Our target is a thioredoxin protein from Alphaproteobacteria.

Here is its sequence: MLKKLDQIEEARKLGDPVALERELAANPDNHEARLKLAKILNVEGRRDEAAEHLLQIMRKDRAFDDDGARRQLLQFFEVWGFKDPATVAARRKLSAMLFS

And here is the starting antibody Fv, numbered sequentially along each chain: VH: QVQLVQSGAEVKKPGSSVKVSCKASGYTFLAADYHWVRQAPGQGLEWMGEIYPDLGITDYNQRFKGRVTITADESTSTAYMELSSLRSEDTAVYYCAREIIDNPYPVDIWGQGTLVTVSS VL: DIVMTQTPLSLSVTPGQPASISCRSSQSVVASDGDTSLHWYLQKPGQSPQLLIYEVSNRFSGVPDRFSGSGSGTDFTLKISRVEAEDVGVYYCMQMSNSPDTFGQGTKLEIK

Every structure and every effect on binding that follows is computed, not measured.

We begin with heavy D54L and light A31L, and this candidate ranks better than the start. Heavy Asp54 formed a salt bridge with target Arg91; leucine instead nestles against the target's Leu94, Leu98 and Phe99, and the pose shifts. Light position 31 makes no steady contact either way, so covering that hydrophobic patch is the likelier explanation. Both mutations go into the parent, our running best.

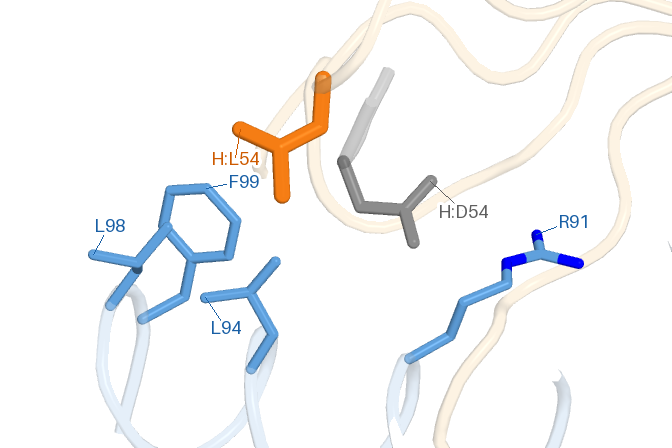
Heavy D54L near target Arg91, Leu94, Leu98 and Phe99, with the old side chain gray, the new one orange and target residues blue. Throughout, dashed lines are the polar contacts of just the one model drawn; the text counts only contacts that most of the models share.

Next come heavy D102Q, heavy N103E and light D33N, which together rank better. Both heavy residues only grazed target Arg92. Now Gln102 lies against target Ser95 and Ala96, and Glu103 makes a backbone hydrogen bond to Arg92, while light Asn33 picks up target Pro85. Neutral amides may suit these uncharged spots better than aspartates do. We keep all three.

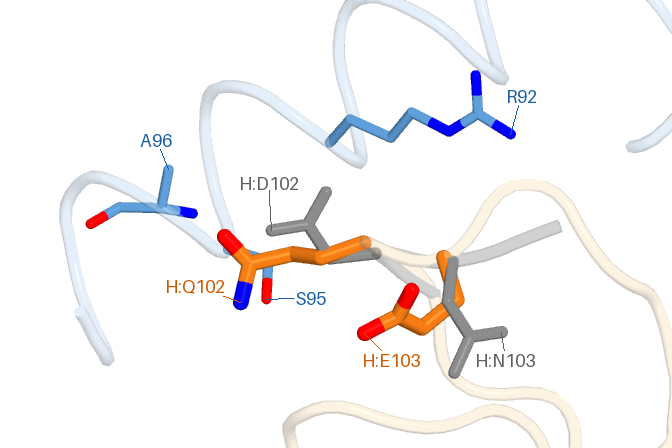
Heavy D102Q and N103E beside target Arg92, Ser95 and Ala96.

With heavy L55M alone, the ranking hardly moves. Methionine keeps leucine's contacts with target Arg70, Leu74 and Phe77 and adds Leu73. Either hydrophobic side chain seems to serve, and leucine stays.

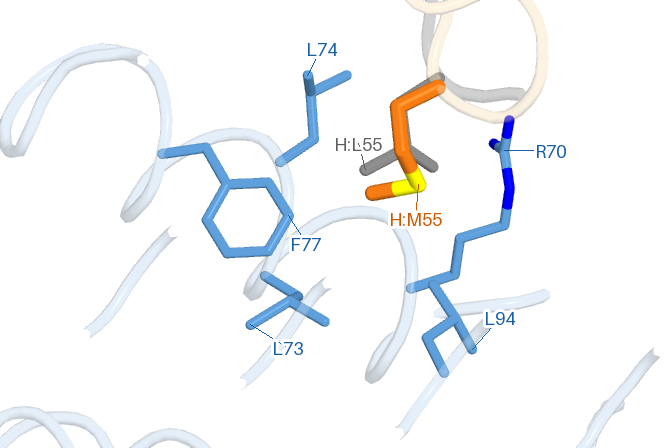
Heavy L55M among target Arg70, Leu73, Leu74 and Phe77.

Now combine heavy D33W, L55M and E103Q, and the candidate ranks far worse. It cannot be placed reliably on the target, so we have no new contacts to read. Since L55M was tolerated alone, one suspect is the bulky tryptophan, which removes heavy Asp33's salt bridge to target Arg91.

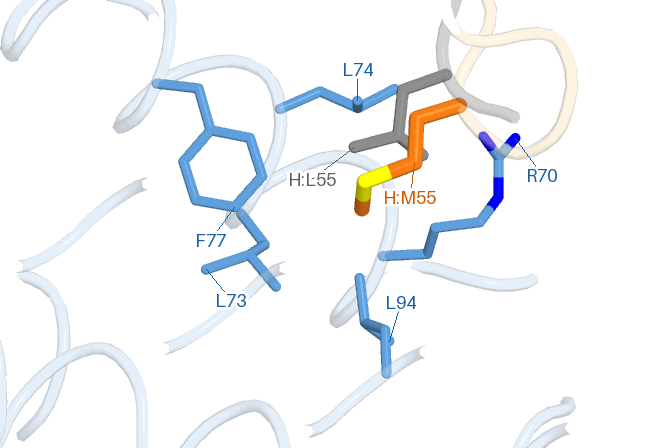
Heavy L55M, one of this candidate's mutations, with target Arg70, Leu74 and Phe77.

What about heavy L30I? It ranks far worse. Both isomers touch target Phe99, although heavy Tyr52 loses target Phe77. Branching closer to the backbone may disturb the loop, but the contacts don't explain so large a drop.

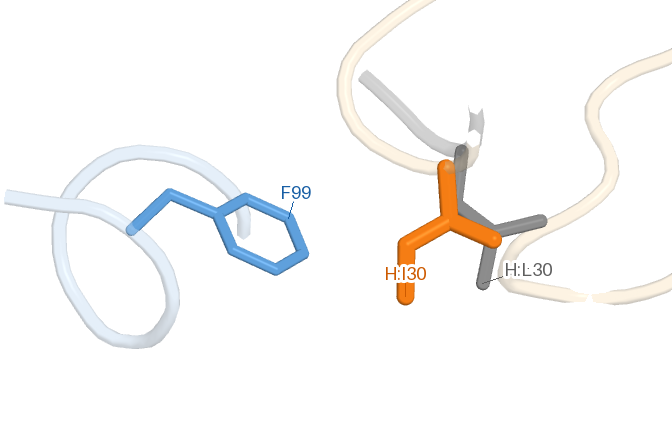
Heavy L30I next to target Phe99.

One position along, heavy A31G ranks worse. Alanine and glycine both just brush target Ser95 and Phe99, but heavy Leu55 slips off target Leu74. Perhaps glycine loosens a loop that helps position its neighbors.

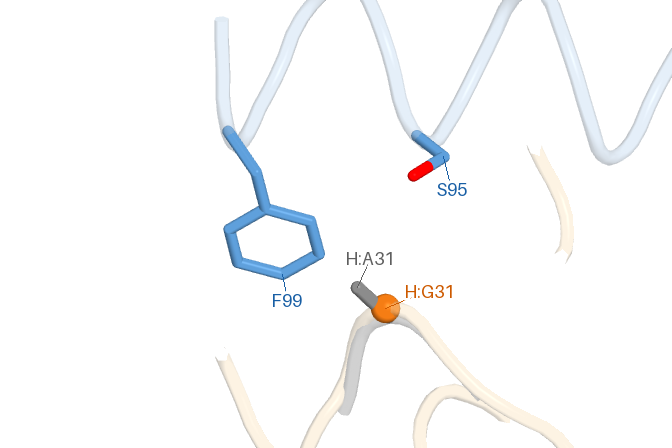
Heavy A31G near target Ser95 and Phe99.

Heavy L30F, Y52E and Q102W together rank far worse, and no dependable pose emerges. In the parent, heavy Leu30 meets target Phe99, heavy Tyr52 meets target Phe77, Phe82 and Arg91, and heavy Gln102 meets target Ser95 and Ala96. With all three sites altered in size or charge, we can't apportion blame.

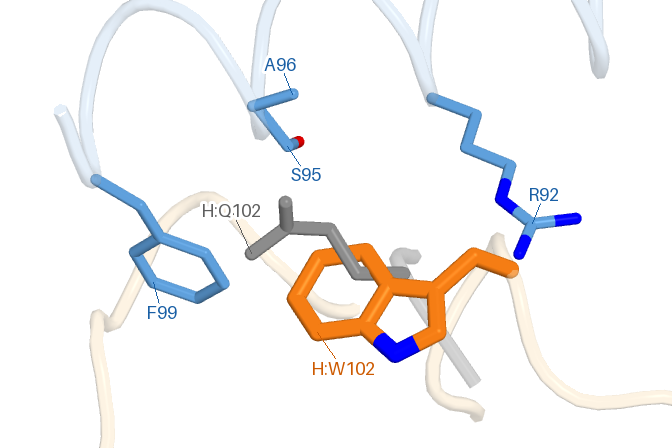
Heavy Q102W with target Arg92, Ser95, Ala96 and Phe99.

A candidate carrying heavy L54W, T58Y and Q102L also ranks far worse. Heavy Trp54 keeps target Leu94 and Leu98 but leans on Arg70 and gives up Phe99. Heavy Leu102 adds contact with target Arg92, and heavy position 58 stays peripheral. Meanwhile, heavy Tyr52 loses target Phe77 and light Asn33 loses target Pro85. Tryptophan may simply fit the patch less neatly than leucine.

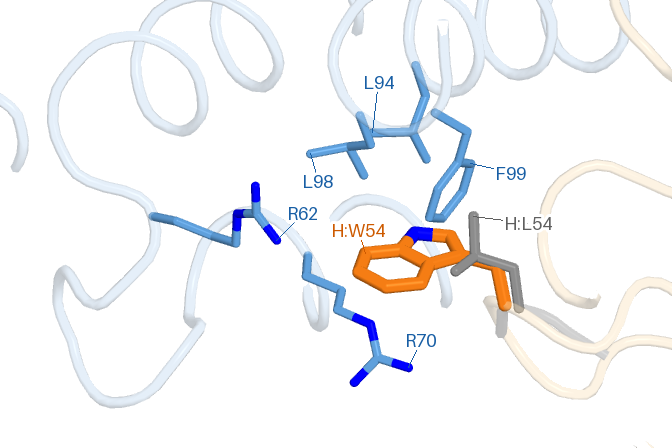
Heavy L54W amid target Arg70, Leu94, Leu98 and Phe99.

Take heavy Y52F with light S97V and N98L: this ranks far worse than the parent. Without its hydroxyl, the heavy-chain ring keeps target Phe82 and Arg91 but not Phe77, and heavy Leu54 loses its backbone hydrogen bond to target Arg70. The two light positions still only skim target Lys83, so they add hydrophobic surface beside a charge for no apparent return.

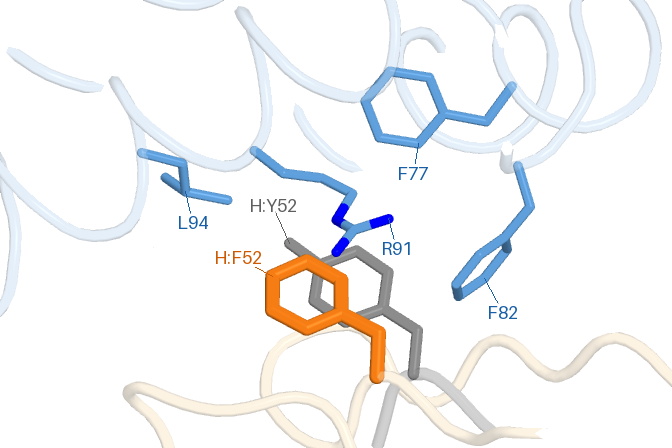
Heavy Y52F beside target Phe77, Phe82 and Arg91.

The single mutation heavy E50M ranks better. Glutamate lay against target Phe82 and formed a salt bridge with Lys83; methionine keeps just the Phe82 contact. Nearby, heavy Leu55 gains target Leu94, while heavy Tyr52 and Ile57 let go of target Phe77. A nonpolar neighbor for Phe82 is apparently worth more than that salt bridge. This becomes the parent.

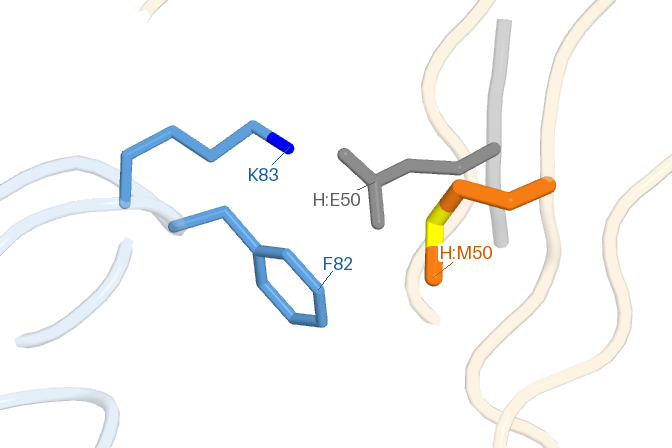
Heavy E50M with target Phe82 and Lys83.

Then we have heavy M50E, heavy Y52D and light V29L, ranking about level with the new parent. Heavy Glu50 recovers its bridge to target Lys83, and heavy Asp52 trades tyrosine's contact with target Phe82 for a bridge to Arg91. Light position 29 has no steady contact before or after. Since glutamate was the poorer choice at heavy 50, the other mutations may be compensating. The parent stands.

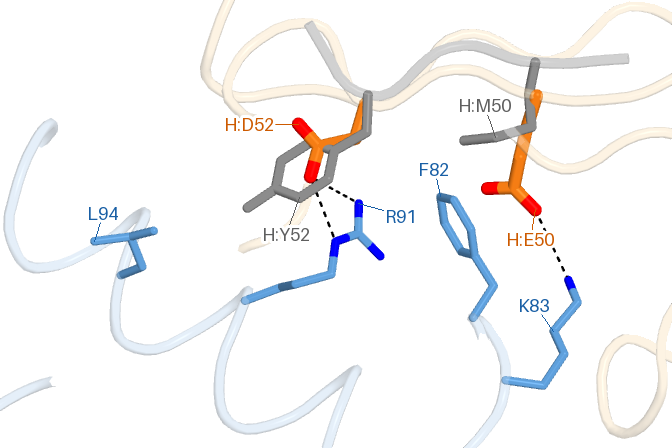
Heavy Y52D and M50E facing target Phe82, Lys83 and Arg91.

Put in heavy D33A, L55D and Q102Y, and the result ranks far worse. Heavy Ala33 cannot bridge to target Arg91. Heavy Asp55 does, but abandons leucine's contacts with target Arg70, Leu74, Phe77 and Leu94. Heavy Tyr102 extends its reach to target Phe99 and Ser100, which seems too little to repay those losses.

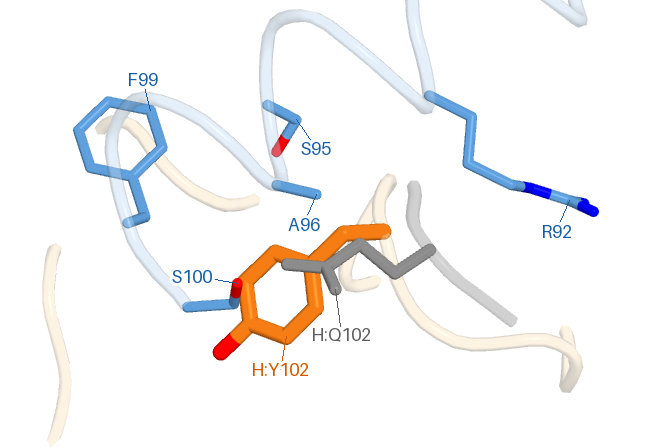
Heavy Q102Y along target Ser95, Ala96, Phe99 and Ser100.

On its own, heavy Y52S ranks far worse. Serine hydrogen bonds to target Arg91 but loses the ring's contact with Phe82, and heavy Leu54 and Leu55 both come away from target Leu94. A small neutral side chain seemingly offers neither tyrosine's packing nor aspartate's charge.

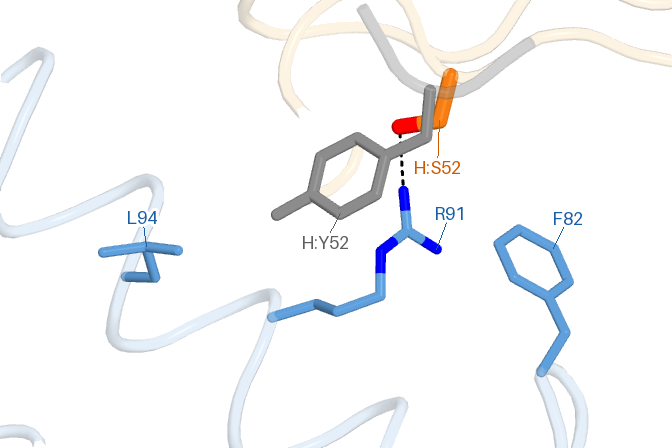
Heavy Y52S near target Phe82, Arg91 and Leu94.

Heavy M50E and Y52D return, this time with light N33D, and the candidate ranks worse. The bridges to target Lys83 and Arg91 form again, but light Asp33 loses target Pro85, and heavy Glu103 loses its backbone bond to target Arg92. The same heavy pair held level alongside light V29L, so the difference points to the light chain: adding Asp33, lacking Leu29, or both.

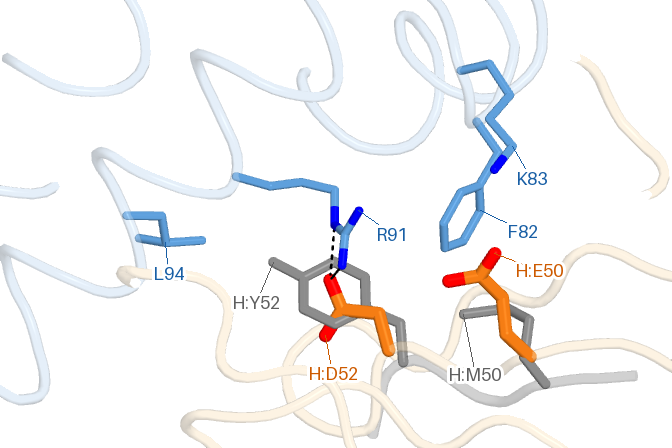
Heavy Y52D and M50E with target Phe82, Lys83 and Arg91.

The combination of heavy Y52F, L54D and E103N ranks worse. Heavy Phe52 and Asn103 preserve their predecessors' contacts, but heavy Asp54 leaves target Leu94, Leu98 and Phe99 to pair with Arg91, and heavy Met50 loses target Phe82. Uncovering that hydrophobic surface is a plausible cost.

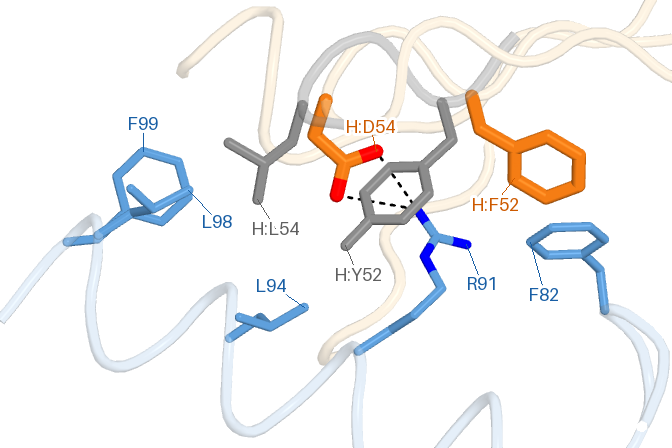
Heavy L54D and Y52F among target Phe82, Arg91, Leu94, Leu98 and Phe99.

Now consider heavy Y52D, heavy E99Q and light V29L. This candidate ranks better. Heavy Asp52 replaces tyrosine's packing against target Phe82 and Arg91 with a salt bridge to Arg91, this time with heavy Met50 still covering Phe82. That division of labor may be the advantage. Heavy position 99 and light position 29 have no steady contacts before or after, though either could act indirectly. All three enter the parent.

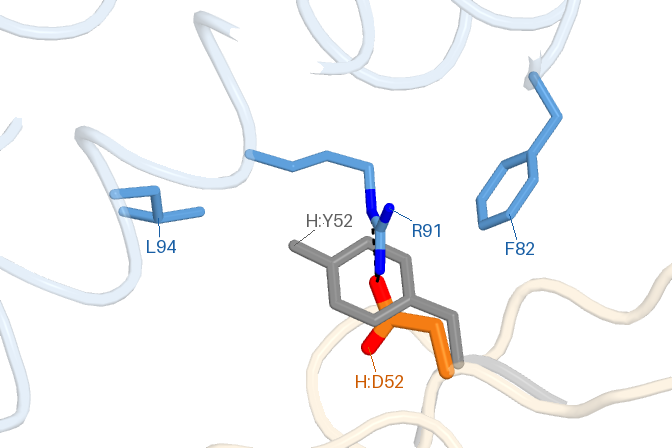
Heavy Y52D beside target Phe82, Arg91 and Leu94.

Heavy T28I with light N33Y and M96Q ranks far worse. Each position keeps its target partner: Phe99, Pro85 and Lys83, respectively. Elsewhere, however, heavy Ile101 and Gln102 lose their hydrogen bonds to target Arg92 and Ser95. Possibly the added bulk nudges that loop out of alignment with the helix.

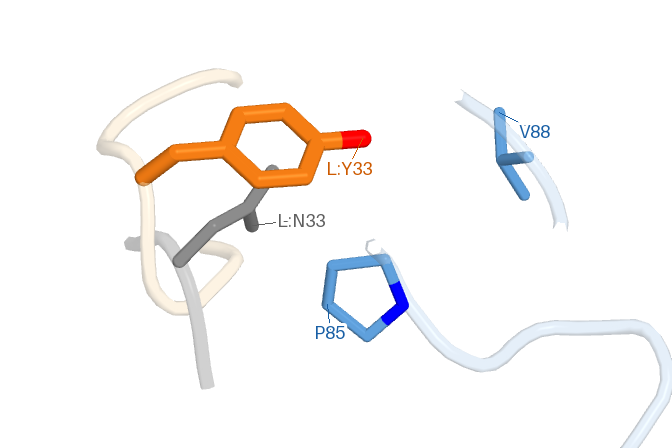
Light N33Y near target Pro85 and Val88.

Pair heavy A31S with light M96Q, and the ranking is essentially unchanged. Serine only grazes target Phe99, where alanine sat against it. The light residue's bond to target Lys83 survives, as a backbone bond readily can. This suggests M96Q alone did not cause the previous drop. Neither mutation is kept.

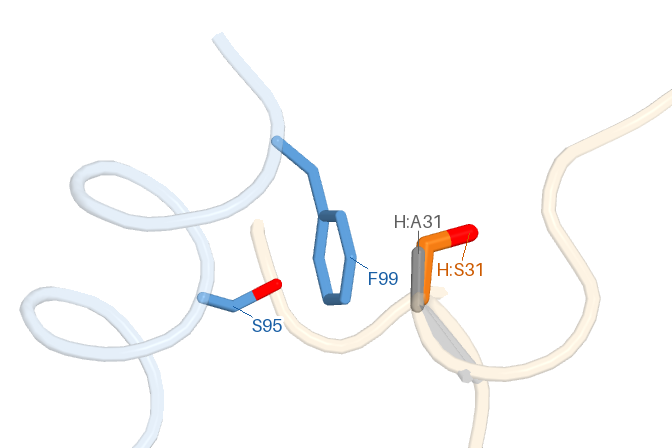
Heavy A31S beside target Ser95 and Phe99.

The best design, then, is the parent that gained heavy Y52D, heavy E99Q and light V29L. It also carries heavy E50M, D54L, D102Q and N103E and light A31L and D33N. It ranks far better than the start, with a confidently predicted interface.

Here is its sequence: VH: QVQLVQSGAEVKKPGSSVKVSCKASGYTFLAADYHWVRQAPGQGLEWMGMIDPLLGITDYNQRFKGRVTITADESTSTAYMELSSLRSEDTAVYYCARQIIQEPYPVDIWGQGTLVTVSS VL: DIVMTQTPLSLSVTPGQPASISCRSSQSLVLSNGDTSLHWYLQKPGQSPQLLIYEVSNRFSGVPDRFSGSGSGTDFTLKISRVEAEDVGVYYCMQMSNSPDTFGQGTKLEIK

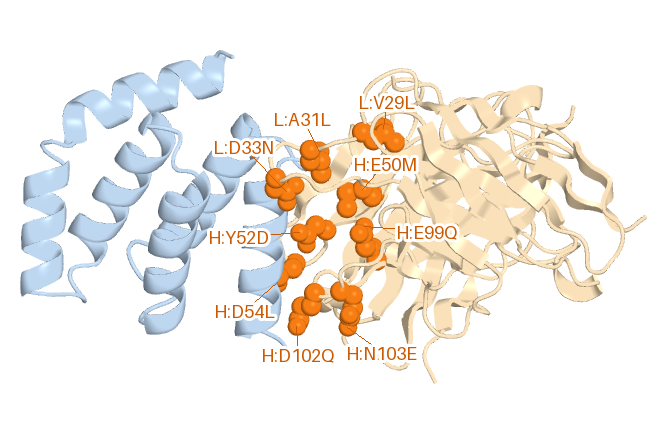
The whole final complex, with the target pale blue, the binder pale orange and side chains that differ from the start as orange spheres.

So what does this target want? The predictions favor medium-sized hydrophobic side chains around the second heavy-chain binding loop: Met50 on target Phe82, Leu54 on target Leu94, Leu98 and Phe99, and leucine or methionine at 55 on target Leu74 and Phe77, with Ile57 alongside. They favor pairing target Arg91 with aspartates at heavy 33 and 52, leaving those hydrophobic positions intact. Around this core, they favor hydrogen bonds from heavy 101 to 103 to target Arg92 and Ser95, with glutamine at 102. On the light chain, Asn33 meets target Pro85, while Asp101 and the backbone at 96 hold target Lys83.

The predictions disfavor isoleucine for leucine at heavy 30, glycine at heavy 31 and serine at heavy 52, each tested alone. Less certainly, because they came in combinations, they disfavor acids at heavy 54 and 55, and large aromatic replacements at heavy 33, 54 and 102 or light 33. Above all, they argue against buying a salt bridge at the price of hydrophobic cover.